Scientist: Leu80 catches my eye: a greasy side chain in a loop of the target, with Pro79 and Leu81 on either side. What is this protein, and what surrounds that loop?

Colleague: It is the MalQ N-terminal beta-sandwich domain-containing protein from Pasteurellaceae. Beside the loop, strands offer Val39, Ile75 and Gly77, then a more polar stretch with Glu41, Ser51, Gly52 and Lys53.

Scientist: Here are the sequences, with residues numbered along each chain.
Target: MKKSTQGRSLVPAQKTITHNQPLYIPLFLADPTQKKQVVWELAFEDGSRDSGKAKRNAINIPKGLPVGKHKFTIIAGEPLLSKGHKLYYCDLTVTP
Starting nanobody: EVQLVESGGGLVQAGDSLRLSCTASGRTSSIYGLAWFRQAPGKEREFVSVINGFTLSADYADSVRGRFSISADSAKNTVYLQMNSLKPEDTAVYYCAVSDDYNIREWRSRSAYAHWGQGTQVTVSS

Colleague: In the starting model, the binder's Tyr102, in CDR3, lies along the polar strands, while its Phe54, in CDR2, covers Val39, Ile75, Gly77 and Pro79 of the target. Nothing here is measured in a lab: the structures are modelled, and each effect is called from how a structure prediction model scores the interface.

Scientist: Start with CDR1. Compared with the baseline, does T28V improve binding to the target?

Colleague: Yes, predicted binding improves, so T28V joins the baseline. The binder's Thr28 only grazes the target's Pro79 and Leu81, and Val28 grazes Pro79 and Leu80 just as lightly. Losing a polar group beside a greasy loop may help, but such thin contacts explain little.

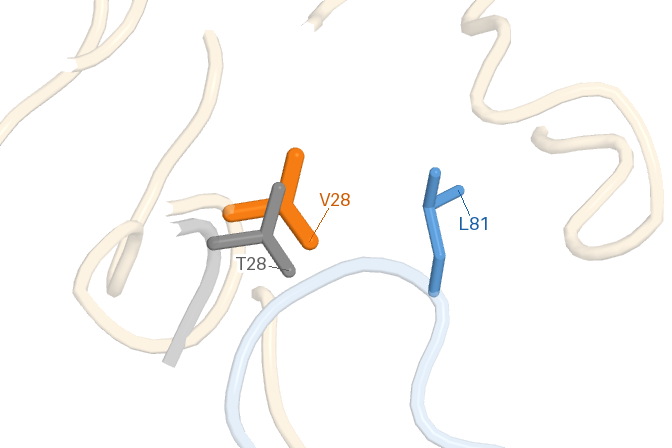
Close-up of T28V with the target's Leu81; the old side chain is gray, the new one orange and the target blue. Here and below, any dashes link polar atoms that lie close in one sampled model; some don't hold up in repeat predictions, and the text doesn't count them.

Scientist: Next door, the binder's Ser29 and Ser30 are both small. Does binding get better or worse with S29Y/S30R?

Colleague: Worse, most likely, and by a wide margin; the baseline stays. Ser29 lightly touches the target's Lys35, Gln37 and Pro79, and Ser30 touches Pro79. With both substitutions, the model no longer places the binder with confidence. Two much larger side chains may crowd this spot, though the pair can't be split into separate effects.

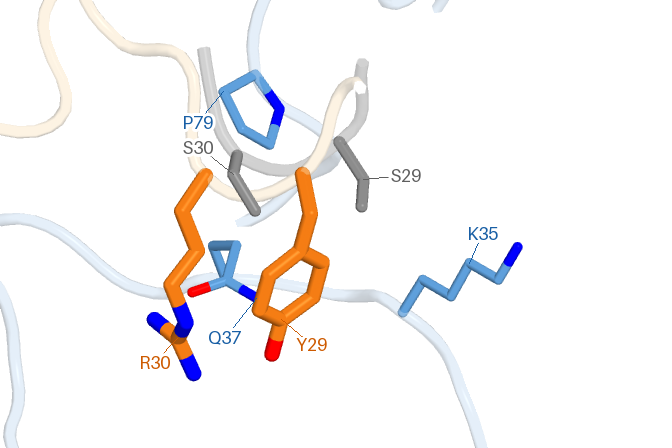
Close-up of S29Y/S30R, laid onto the earlier design's pose, with the target's Lys35, Gln37 and Pro79.

Scientist: Rate F54M/R105N as a modification to the binder's binding.

Colleague: Beneficial, most likely, and both substitutions enter the baseline. Met54 keeps the packing on the target's Val39, Ile75, Gly77 and Pro79 and the backbone hydrogen bond to His85, giving up only Gln37. In CDR3, Arg105 merely brushes Arg49 and Asp50, whereas the Asn105 side chain hydrogen-bonds to the backbone of Arg49. Moving a positive charge away from the target's Arg49 may help too, but neither substitution can claim the gain alone.

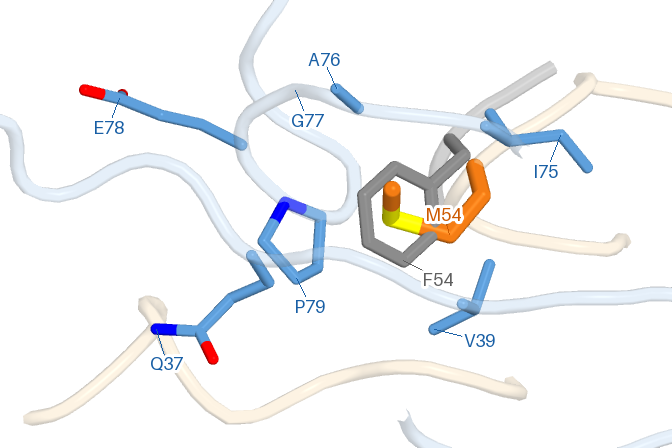
Close-up of F54M with the target's Gln37, Val39, Ile75, Ala76, Gly77, Glu78 and Pro79.

Scientist: Now one that reaches the binder's Tyr102. Does S29N/Y102R bind better than the baseline?

Colleague: No, predicted binding declines sharply, and the baseline is kept. Tyr102 packs on the target's Val39, Glu41, Ser51 and Gly52; it also hydrogen-bonds to Glu41 and, through its own backbone, to Ser51 and Gly52. The variant has no dependable pose. Arg could in principle pair with Glu41's charge, but it lacks the aromatic ring, which may matter more. Ser29 touches the target only lightly, yet S29N's share remains unknown.

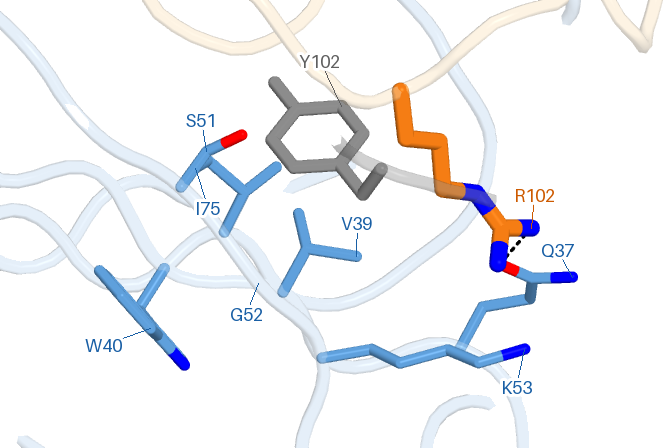
Close-up of Y102R with the target's Gln37, Val39, Trp40, Ser51, Gly52, Lys53 and Ile75.

Scientist: Then keep the ring and drop only the hydroxyl. Is Y102F better or worse for binding?

Colleague: Worse, most likely, though the pose survives; the baseline stands. Phe102 keeps the packing and both backbone hydrogen bonds, to the target's Ser51 and Gly52. What goes is the side chain's hydrogen bond to Glu41, and that loss probably accounts for the decline.

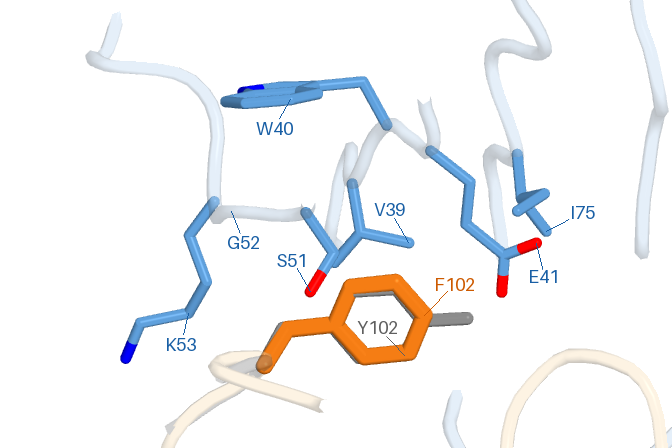
Close-up of Y102F with the target's Val39, Trp40, Glu41, Ser51, Gly52, Lys53 and Ile75.

Scientist: The binder's other contact tyrosine, Tyr32 in CDR1, hydrogen-bonds to the target's Gln37 and packs on Gln37, Val39 and Lys53. How do you rate Y32L?

Colleague: Beneficial, most likely, and it is carried forward. Leu32 gives up the hydrogen bond but packs on the same three target residues. Elsewhere, the binder's Ser29 now packs on Lys35, while Met54 loses its backbone hydrogen bond to His85. A compact greasy side chain may simply suit Val39 better, but the contacts don't settle why the prediction improves.

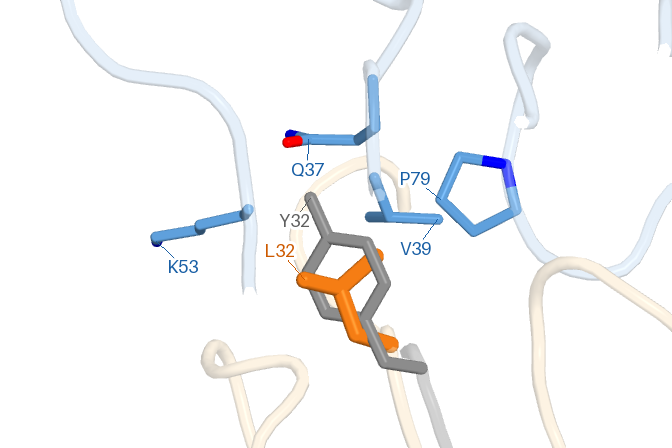
Close-up of Y32L with the target's Gln37, Val39, Lys53 and Pro79.

Scientist: Back to CDR3, where the binder's Ile104 packs on the target's Ser51 and hydrogen-bonds to it through the backbone. Does Y102E/I104V improve on the baseline?

Colleague: No, predicted binding falls steeply, and the baseline is unchanged. The model can't settle on a pose. Glu102 would replace an aromatic ring with a negative charge near the target's Glu41, a plausible source of repulsion. I104V is a mild change, but its part can't be separated here.

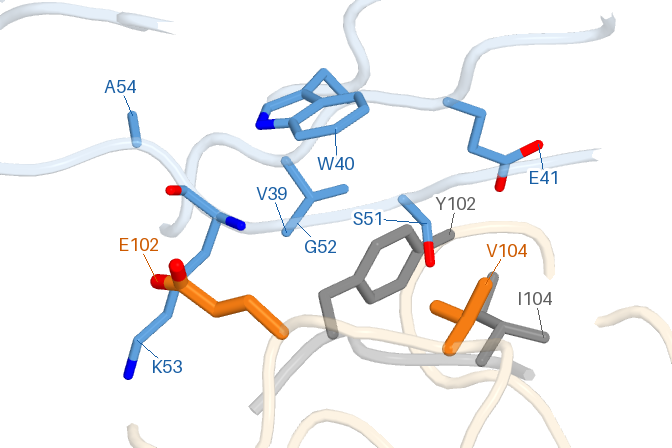
Close-up of Y102E/I104V, laid onto the earlier design's pose, with the target's Val39, Trp40, Glu41, Ser51, Gly52, Lys53 and Ala54.

Scientist: What about a neutral polar side chain there, alongside a change in CDR2? With N52L/Y102Q, does binding to the target get worse or better?

Colleague: Much worse, most likely, so the baseline holds. The binder's Asn52 only skims the target's Glu41, while Tyr102 has far more to lose, now including packing on Lys53. The interface is no longer modelled with confidence. Gln lacks the ring, a likely problem, but this pair alone doesn't say which substitution does the damage.

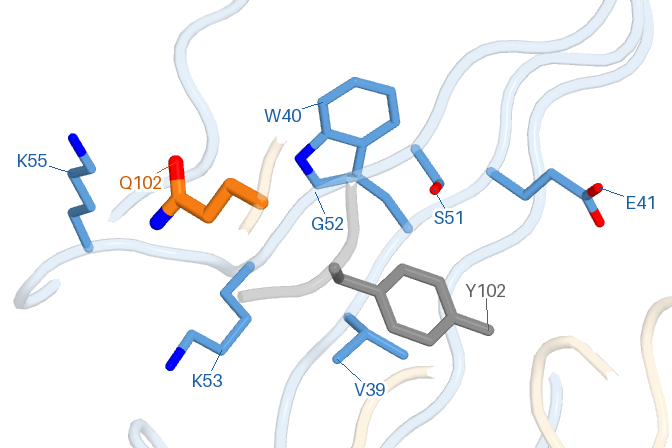
Close-up of Y102Q with the target's Val39, Trp40, Glu41, Ser51, Gly52, Lys53 and Lys55.

Scientist: The binder's Asp101 scarcely meets the target's Lys53. Rate D101S.

Colleague: Harmful, most likely, and strongly so; it isn't adopted. The confident pose disappears with this single substitution. Ser removes a negative charge near the positively charged Lys53, which may be part of the reason, but so slight a contact doesn't explain so large a drop.

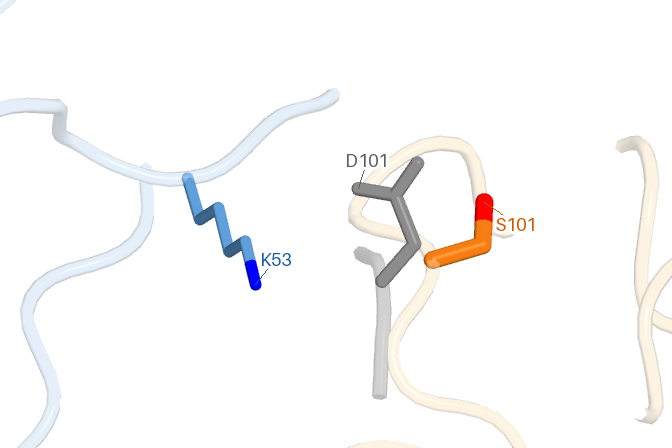
Close-up of D101S, laid onto the earlier design's pose, with the target's Lys53.

Scientist: Take Y102Q on its own, then. Does it improve binding over the baseline?

Colleague: No, it is predicted to bind far worse, and the baseline remains. Y102Q alone is enough to cost the model its confident pose, so the earlier pair needs no harm from N52L to explain its failure. Gln is polar, but it can't replace the broad aromatic face that Tyr102 lays on the target's strands.

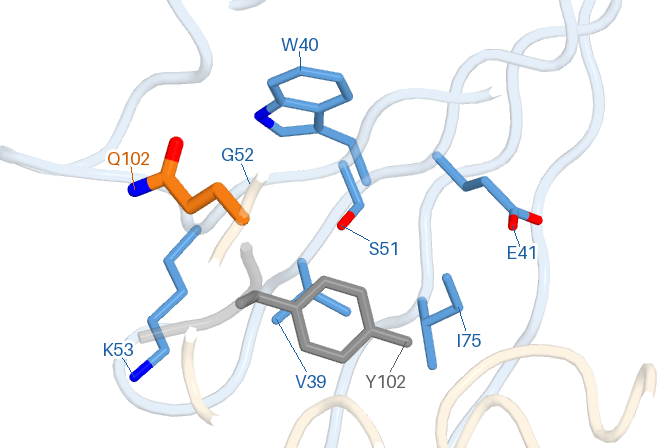
Close-up of Y102Q with the target's Val39, Trp40, Glu41, Ser51, Gly52, Lys53 and Ile75.

Scientist: In CDR2, the backbone of the binder's Gly53 pairs with that of the target's Leu80. Is the G53I variant better or worse at binding?

Colleague: Far worse, most likely, and the baseline stays. Ile53 holds no steady contact with the target. The binder's Met54 also loses its packing on Ala76 and Gly77, and Leu56 its packing on Leu80. A bulky, branched side chain probably doesn't fit where Gly has none.

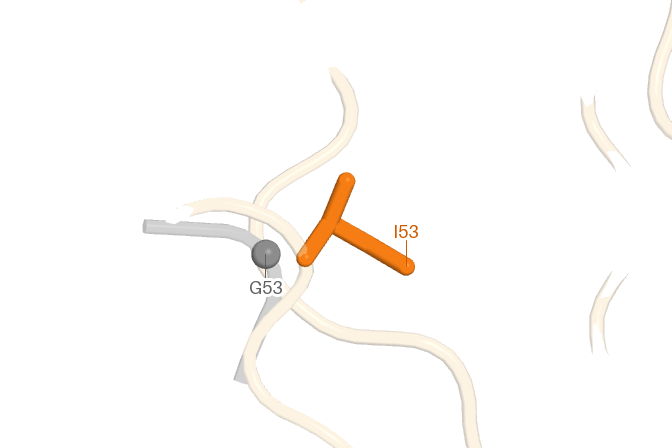
Close-up of G53I, with the old binder laid onto the new pose and no target residue close enough to be drawn.

Scientist: Rate D100E/D101S, two neighbours in CDR3.

Colleague: Harmful, most likely, by a large margin, so neither substitution is kept. Asp100 hydrogen-bonds through its backbone to the target's Lys53, and the model loses confidence in the whole arrangement. D101S is already enough to do this alone, again perhaps through the lost negative charge; D100E's effect can't be read from the pair.

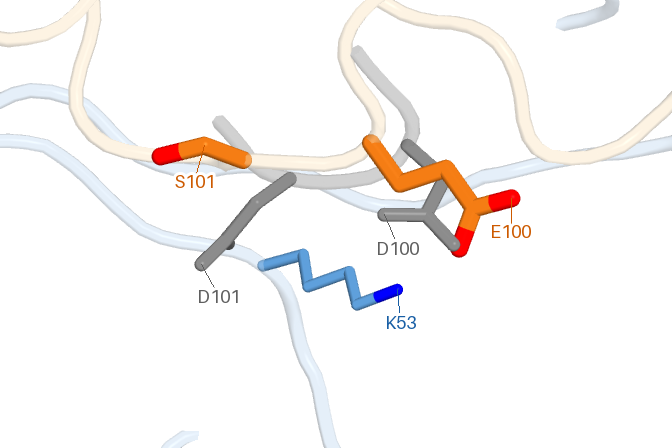
Close-up of D100E/D101S, laid onto the earlier design's pose, with the target's Lys53.

Scientist: So does D100E by itself improve on the baseline?

Colleague: No, predicted binding is on a par, and the baseline keeps Asp100. Glu100 makes the same backbone hydrogen bond to the target's Lys53 and carries the same charge, which fits the lack of change.

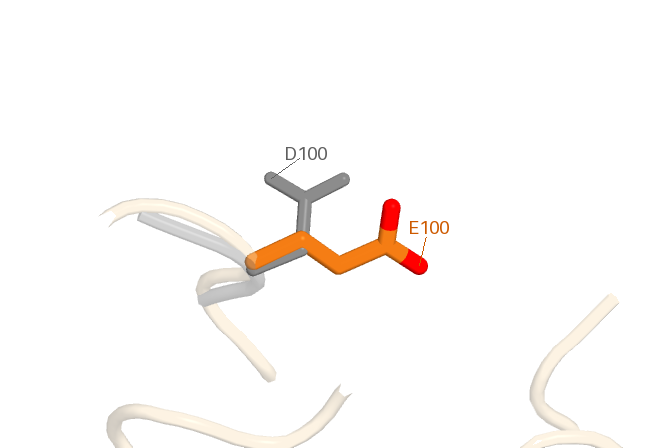
Close-up of D100E, with no target residue close enough to be drawn.

Scientist: The binder's Met54 now packs on the target's Gln37, Val39, Ile75, Ala76, Gly77, Pro79 and His85. Is S30W/M54R better or worse for binding?

Colleague: Far worse, most likely; the baseline is retained. No reliable pose comes back. Arg54 would put a charge against a mostly greasy patch, a likely penalty, but the bulky Trp30 replaces a small Ser that only grazes Gln37, and it could contribute as well.

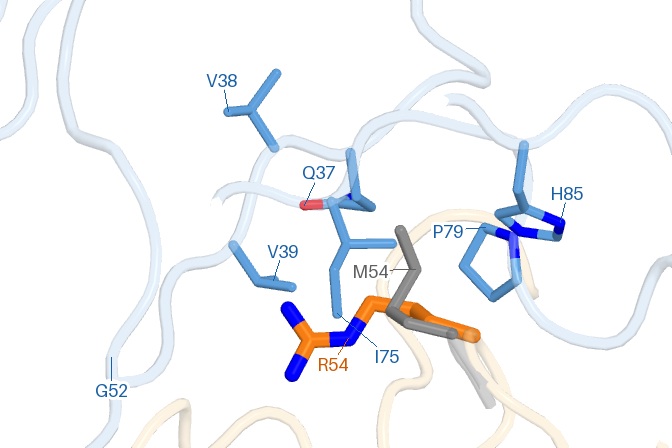
Close-up of M54R, laid onto the earlier design's pose, with the target's Gln37, Val38, Val39, Gly52, Ile75, Pro79 and His85.

Scientist: Rate L56V/Y102L. Leu56 is the binder residue packing on the target's Leu80 and Ser82.

Colleague: Harmful, most likely, and severely; the baseline stands. The modelled interface falls apart. Leu102 is greasy but not aromatic and can't make the side-chain hydrogen bond to the target's Glu41, so it probably replaces Tyr poorly. The smaller Val56 may also matter.

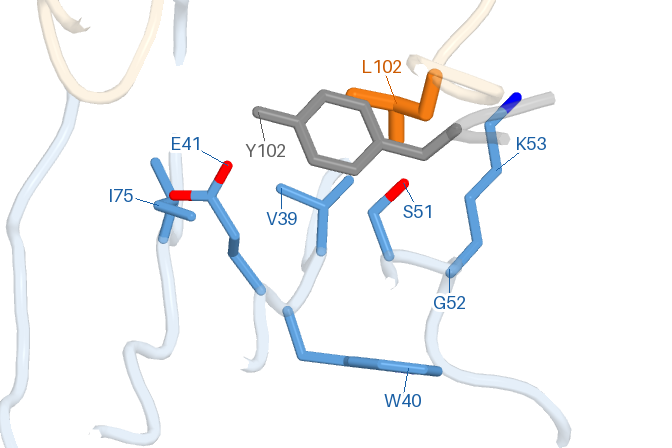
Close-up of Y102L with the target's Val39, Trp40, Glu41, Ser51, Gly52, Lys53 and Ile75.

Scientist: Does V28F/I104N improve on the baseline?

Colleague: No, predicted binding drops heavily, and the baseline is unchanged. The model finds no trustworthy pose. Asn104 would swap a greasy side chain for a polar one where Ile104 packs on the target's Ser51, while Phe28 adds bulk near Pro79. Either could be at fault.

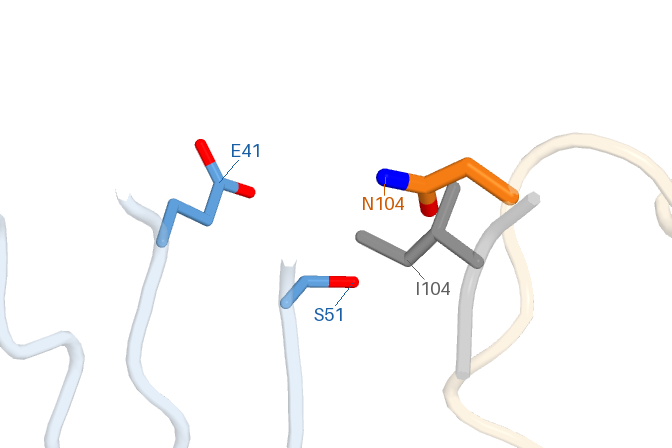
Close-up of I104N with the target's Glu41 and Ser51.

Scientist: Which design stands as the overall best?

Colleague: The one carrying T28V, Y32L, F54M and R105N. It is predicted to bind far better than the start, with a confidently modelled interface.
Final design: EVQLVESGGGLVQAGDSLRLSCTASGRVSSILGLAWFRQAPGKEREFVSVINGMTLSADYADSVRGRFSISADSAKNTVYLQMNSLKPEDTAVYYCAVSDDYNINEWRSRSAYAHWGQGTQVTVSS

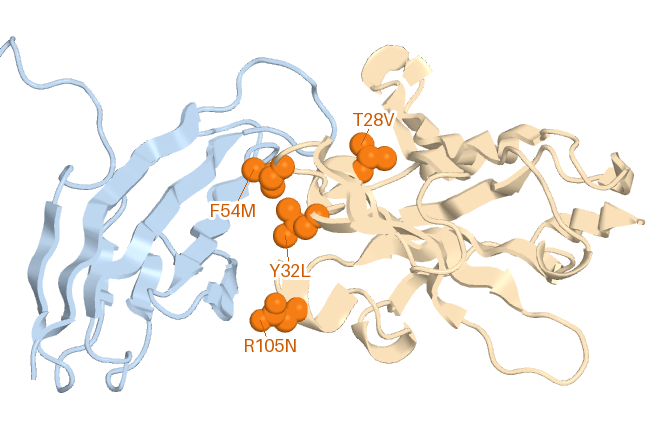
The whole final complex, with the target pale blue, the binder pale orange and the side chains that differ from the start as orange spheres.

Scientist: What does this target want from a binder?

Colleague: The predictions favor Tyr at binder position 102 above all: an aromatic ring along the target's strands, plus a hydroxyl that reaches Glu41. Phe keeps the pose but weakens the prediction, and Gln alone loses the pose; Arg, Glu and Leu fail too, though always with a second substitution. At 53, keep Gly, whose backbone pairs with Leu80. At 101, keep Asp near Lys53; at 100, Asp and Glu do equally well.

For the greasy patch around Val39, Ile75 and Pro79, the predictions favor uncharged, greasy side chains: Leu at 32 and, less certainly, Met at 54. Val at 28 helps, for reasons the contacts leave open. Asn at 105 looks suitable but is tried only together with Met54. Large side chains at 29 and 30, and changes at 56 and 104, are best treated with caution, since each appears only in failed pairs.